# Recognition of a DUF3891 family protein by a nanobody

An arginine projects from a helix of the target, a DUF3891 family protein, and offers a partner both a charged tip for pairing and a hydrocarbon stem for packing. The site around it mixes polar side chains with a hydrophobic patch rich in phenylalanine. The binder is a nanobody (VHH). Every structure and outcome described here comes from computational prediction, and no binding has been measured.

Target sequence: MIVREQPDGFIMIEQDHHARVSGDMIRQWNTFHLPNSPFQSSLFLAIDQHDGGWKAYDQDPFWNDYHQVPYSFTDFPNPVKTLLYTNGIENVEAHDSYAALLCSFHYTRFLLDDNQLESRQFVSQERLRQQRIIRQLPEFRFDIFMKHYGLLQLCDNLSLFLCINEPGKNEHPFFKNGIPIPDTLDCFHGKSLEITWKDNHTLRVNEFPFQKDTSFGYSYKWVTKREITTNGLIRAYKQSSFKQISFSIVS

Starting nanobody: QVQLQESGGGLVQAGDSLRLSCTTSGSTFSINNMGWFRQAPGEEREFGASINKDGFTLYADSVKGRFTISRDNAKNTVYLQMNSLKAEDTAVYYCAADHDFLPFLVSEWKYWGQGTQVTVSS

Folding the sequences together gives this model.
Amino acid sequence: MIVREQPDGFIMIEQDHHARVSGDMIRQWNTFHLPNSPFQSSLFLAIDQHDGGWKAYDQDPFWNDYHQVPYSFTDFPNPVKTLLYTNGIENVEAHDSYAALLCSFHYTRFLLDDNQLESRQFVSQERLRQQRIIRQLPEFRFDIFMKHYGLLQLCDNLSLFLCINEPGKNEHPFFKNGIPIPDTLDCFHGKSLEITWKDNHTLRVNEFPFQKDTSFGYSYKWVTKREITTNGLIRAYKQSSFKQISFSIVS
Amino acid sequence: QVQLQESGGGLVQAGDSLRLSCTTSGSTFSINNMGWFRQAPGEEREFGASINKDGFTLYADSVKGRFTISRDNAKNTVYLQMNSLKAEDTAVYYCAADHDFLPFLVSEWKYWGQGTQVTVSS
């Protein structure tokens, strides 16, 4: 769950909805910047589905009693988080092994330096999955895979930027130095994408990655602190309806 | 606590072969992956090849089929056999090692040698 705290409640965005925005972004990517590969459909699936393991958990959100907020993806308990990562990767692998390889690399990077037992076990298990998949893909090319992984990282961070910041703001610490550009993406000249807001719903990017001016949006729920106090978080969340917000991205 | 030393670089002509060696010393027990990176003048350091303790190998597309990585665990040494060398292979070649099974990015590799120059004249 992506959570933004307001004075009277929370803006809550499901991780799967954020990943779908990442998928919408790659489908609008400048085609000259996409590698020529038999795995392009696999790349699009990976970007679209990379947070699918969160779906069941974000529908029944957990309350953090210590911080008095819903658990977010930043503070979610590690033993459960490694399990939902594994389930998400397995669900993708049932459809596409190259897409699962991308999702596996994406999640293992989050936990490489985590010394908790569950994180070490997850990394070890996923490294075996990665080796198995690479051995089974005779068309696998290391340099193309690293470009695909860079595109996943960039689309994930662009989508996260829209979700984690208030509309028209650029204040969240994750992106205080812009949105990092992976080194494998040679089509960009700078090291970061810089966002300039024209208004609360329109933004410009200093190195425009899309085919043309486009729009992206996400679904969210507004859940009041009063509703949580009265009904508990799970009921308050389920009783709230999804709302939509959209952003225009212009060159 | 892990030290890497490359050897075998030099000046060769296009089409020639060259063999690089890298010896590891220190606390080598937990080293899983060893690899070769290269840096041409004015370029970023790039992946060449890697081999893990299980013998699983990866190659960059630019060297696949021409370069062969191998490992001698008894000598704590990794080798890069470079065949059919091209002018484009001119670079400083760096040995790297890590505890991780599949470190892909330069930033993910913890231990580095000082590099050895390979120059391929046409």

Numbering runs sequentially along each chain, without an antibody scheme. In the starting model, the nanobody's CDR3 loop meets that arginine, R127, and the patch formed by target F105, F142, F145 and M146. CDR2 lies against target Q131, I134 and R135, while the framework reaches target R141 to D143. Each trial mutates the baseline, meaning the best design so far.

## 1. L105S

Against the target, the L105S variant is predicted to perform worse than the baseline. In CDR3, L105 rests against target M146, which the shorter, polar serine hardly reaches. The loss of hydrophobic contact probably accounts for the decline, and leucine stays.

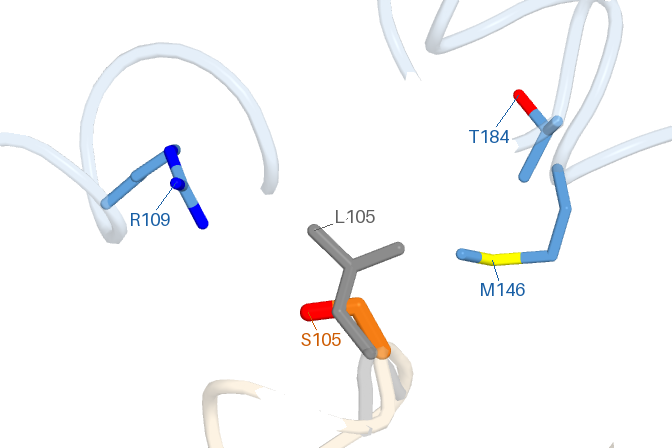
L105S, with the old side chain in gray, the new one in orange, and target R109, M146 and T184 in blue. These views use one predicted model apiece and draw its polar contacts as dashes; some don't hold up in repeat predictions, and the text doesn't count them.

## 2. F56Q

The binder with F56Q is expected to underperform the baseline by a wide margin. The ring of F56, in CDR2, lies across target Q131, I134 and R135, whereas the glutamine variant yields no reliable binding geometry. A flexible amide seems a poor substitute for a broad nonpolar face on this helix. Phenylalanine is kept.

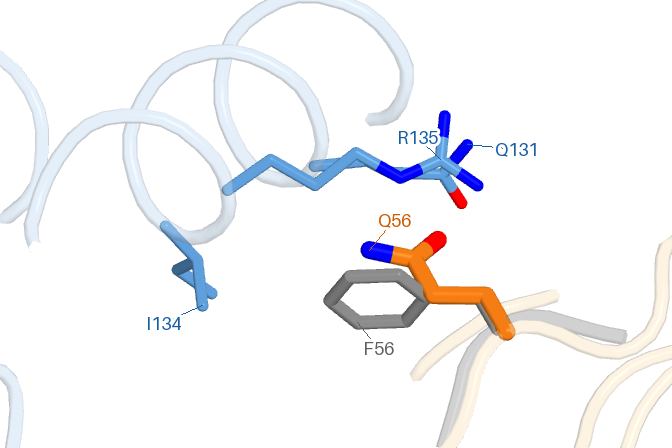
F56Q near target Q131, I134 and R135, with the variant superimposed on the earlier design's pose.

## 3. E108Y

For the E108Y variant, the predicted strength of binding shrinks sharply. E108 in CDR3 forms a salt bridge with target R109; with tyrosine there, the nanobody cannot be placed with confidence. Either the lost charge or the added bulk could be responsible, and the mutation is discarded.

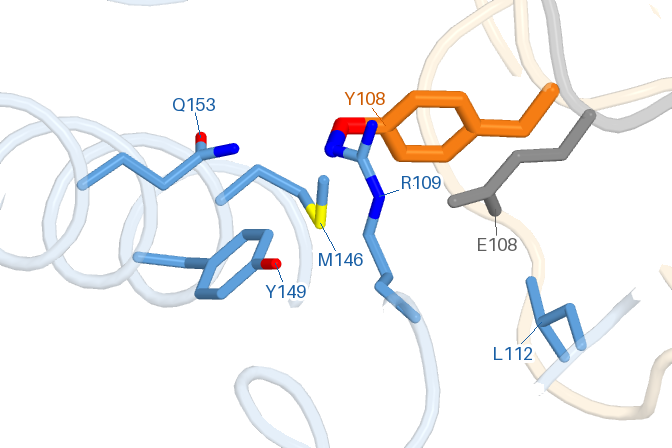
E108Y with target R109, L112, M146, Y149 and Q153.

## 4. F104Q

In the prediction, the F104Q variant performs far worse against the target than the baseline. CDR3 residue F104 nestles among target F105, F142, F145 and M146, and its replacement leaves the complex without a dependable arrangement. Burying an amide costs hydrogen bonds to water, which these nonpolar side chains presumably cannot repay. The baseline stands.

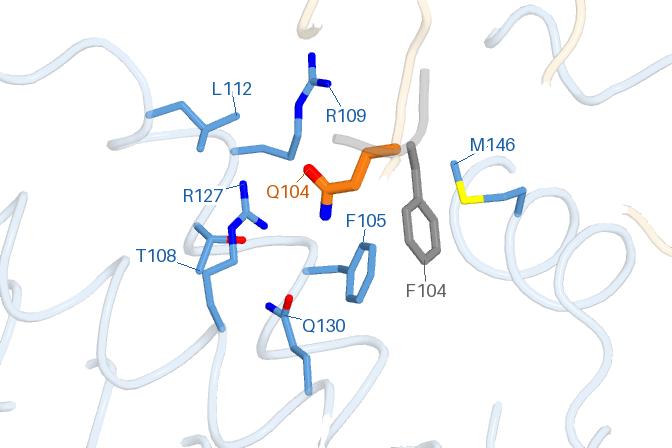
F104Q amid target residues including F105, R109, R127 and M146.

## 5. L102Y

The binder with L102Y is computed to fall far short of the baseline. L102 in CDR3 lies against target R127 and makes a backbone hydrogen bond to it. Tyrosine preserves both interactions and also reaches target Q131.

Elsewhere, binder L58 gains contact with target F140, and binder E44 approaches the similarly charged target D183. The larger ring may shift the nanobody into a less favorable position, although the contacts alone do not explain so large a loss. Leucine remains.

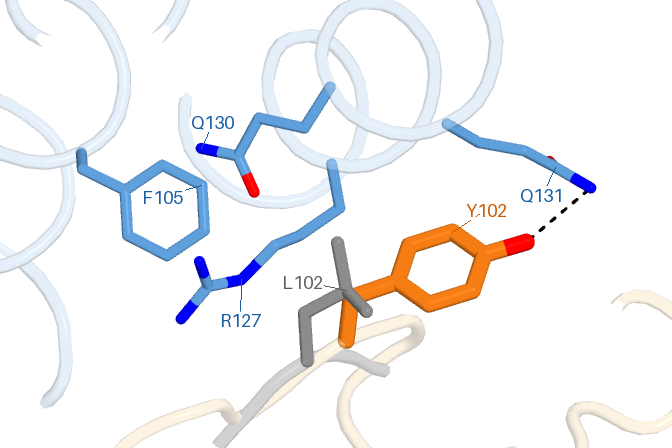
L102Y beside target F105, R127, Q130 and Q131.

## 6. F56Y

With F56Y, modelled binding weakens greatly. The fit of this CDR2 ring against target Q131, I134 and R135 gives way to an uncertain placement of the nanobody. Tyrosine adds only a hydroxyl, which suggests little tolerance for extra polarity or length here. The mutation is not retained.

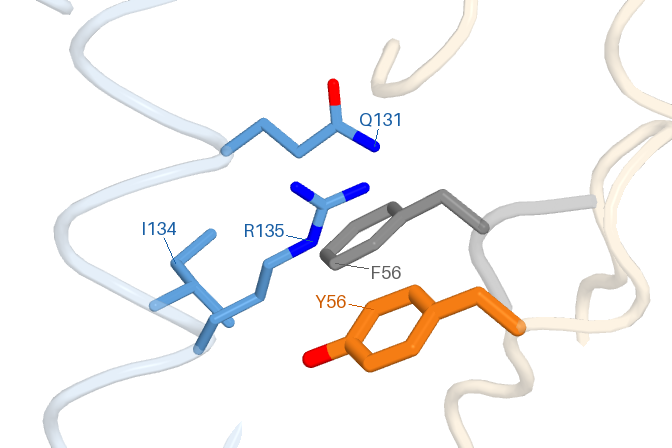
F56Y alongside target Q131, I134 and R135.

## 7. F104M

Against the target, the F104M variant is predicted to perform better than the baseline. Methionine at this CDR3 position touches target F105, F142, F145 and M146, just as phenylalanine does, so the identity of its partners does not explain the gain. Its flexible chain may settle more comfortably among them. Read with F104Q, the result suggests that the patch needs hydrophobicity but can do without a ring. F104M enters the baseline.

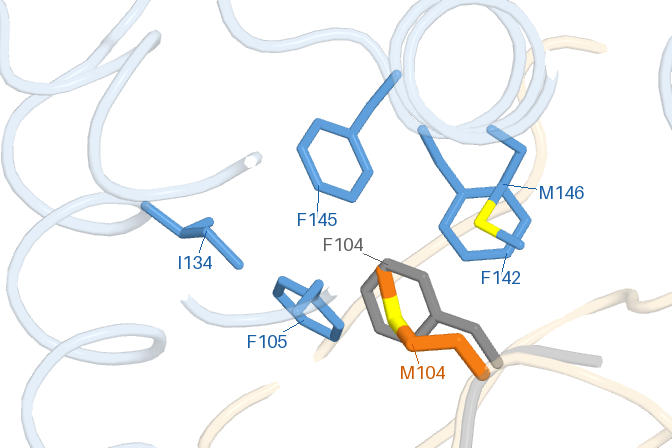
F104M among target F105, I134, F142, F145 and M146.

## 8. L102H

The binder with L102H is expected to trail the new baseline badly. With M104 in place, CDR3 residue L102 contacts target F105, R127 and Q130 and keeps its backbone hydrogen bond to R127. Histidine gives all of this up and lies against target L112, which binder E108 ceases to contact. The polar ring appears to disturb the seating of the loop, and leucine is kept.

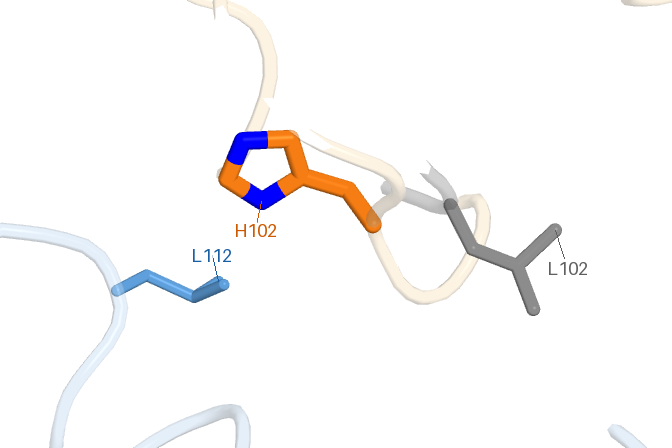
L102H and target L112, with the old binder superimposed on the new pose.

## 9. E108Q

For the E108Q variant, computed binding strength drops steeply. In the current baseline, E108 of CDR3 leans on target L112 and no longer shows its salt bridge to target R109. Glutamine only grazes those residues, and binder L102 loses its packing against target R127.

Glutamine is close to glutamate in size, so this result and E108Y together point toward a role for the negative charge, perhaps through longer-range attraction to the target's arginines. Glutamate stays.

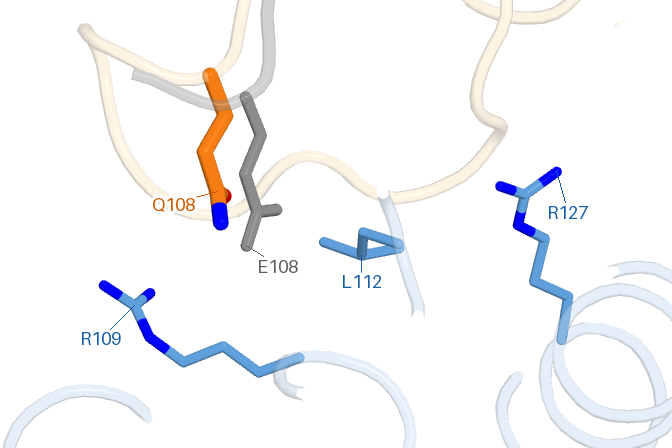
E108Q with target R109, L112 and R127.

## 10. L102D

The L102D variant fares far worse against the target than the baseline in the model. Where leucine seats CDR3 against target F105, R127 and Q130, aspartate produces no trustworthy pose. An acid might seem a natural partner for arginine, but the tyrosine, histidine and aspartate results all suggest that this spot prefers an aliphatic side chain. The baseline is unchanged.

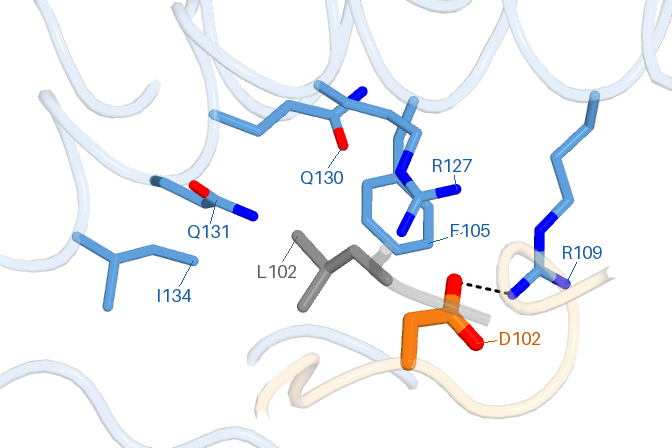
L102D amid target residues including F105, R127 and Q130.

## 11. N52T

The binder with N52T is predicted to underperform the baseline severely. N52 in CDR2 forms a hydrogen bond with target Q131, which threonine scarcely touches, probably because its hydroxyl has less reach than the amide. Binder L102 also loses its packing against target R127. A new salt bridge between binder D54 and target R135 apparently cannot compensate, and asparagine is retained.

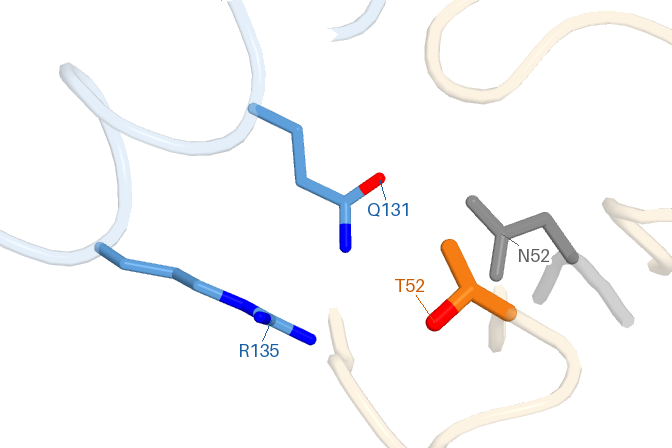
N52T near target Q131 and R135.

## 12. F101P

For the F101P variant, the predicted strength of binding grows greatly. Both phenylalanine and proline at this CDR3 position rest against target R127. Elsewhere, binder L58 gains contact with target F142, while binder L102 loses contact with target Q130.

These small changes do not readily explain the size of the gain. Proline restricts backbone rotation and may hold the loop in a shape that suits the site. F101P joins F104M in the baseline.

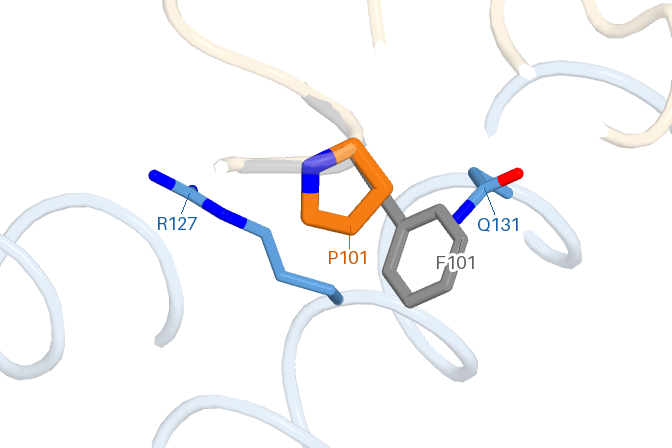
F101P beside target R127 and Q131.

## 13. F56Y on the updated baseline

Tried with P101 and M104 present, the F56Y variant is computed to perform far worse against the target than the baseline. This time the model places the CDR2 tyrosine, which keeps contact with target Q131 and R135 but loses target I134. The hydroxyl may draw the ring away from that nonpolar partner, consistent with the earlier polar substitutions here. Phenylalanine remains.

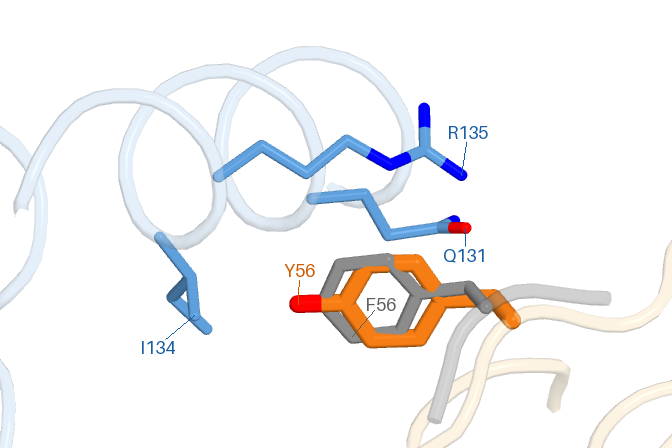
F56Y with target Q131, I134 and R135.

## 14. L58K

The binder with L58K is expected to lag far behind the baseline. L58 in CDR2 sits against target F142, and the lysine variant has no well-defined position on the target. The likely cost is bringing a charge into a hydrophobic contact, possibly compounded by the site's arginines. Leucine is kept.

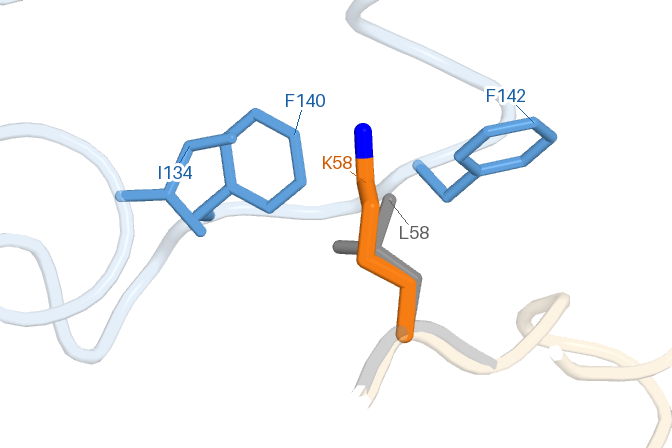
L58K near target I134, F140 and F142, with the variant superimposed on the earlier design's pose.

## The resulting design

The best design overall is F101P+F104M. It has a confidently modelled interface and is predicted to bind far better than the starting nanobody.

Final sequence: QVQLQESGGGLVQAGDSLRLSCTTSGSTFSINNMGWFRQAPGEEREFGASINKDGFTLYADSVKGRFTISRDNAKNTVYLQMNSLKAEDTAVYYCAADHDPLPMLVSEWKYWGQGTQVTVSS

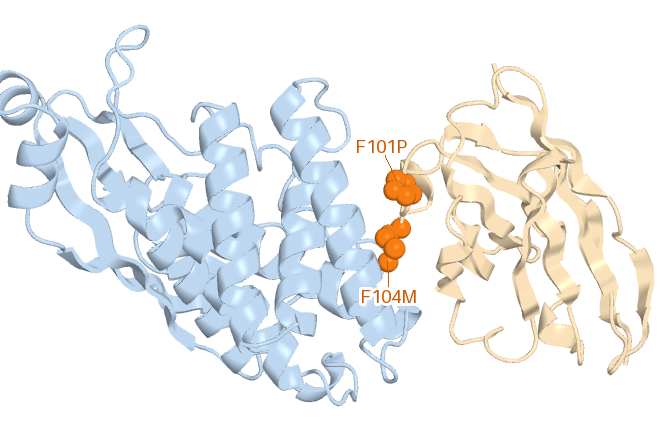
The whole final complex, with the target in pale blue, the binder in pale orange and the side chains changed by F101P+F104M as orange spheres.

## What the target wants from a binder

On the target's hydrophobic patch, the predictions favor nonpolar side chains. Methionine suits binder position 104 better than phenylalanine, binder L105 covers target M146, and binder L58 meets target F142. Around target R127, they favor proline at binder position 101 and leucine at 102. Binder D100 pairs with that arginine, and framework F47 and D61 contact the target's R141 to D143 stretch, but their importance is untested.

Along the helix bearing target Q131, I134 and R135, the preferred binder residues are a plain phenyl ring at 56 and a hydrogen-bonding asparagine at 52. Glutamate is favored at binder position 108, even without a persistent salt bridge.

In the binder, the predictions argue against polar or charged replacements at 56, 58, 102, 104 and 105, including tyrosine at 56 or 102. They also disfavor neutralizing position 108 or shortening the polar reach of position 52.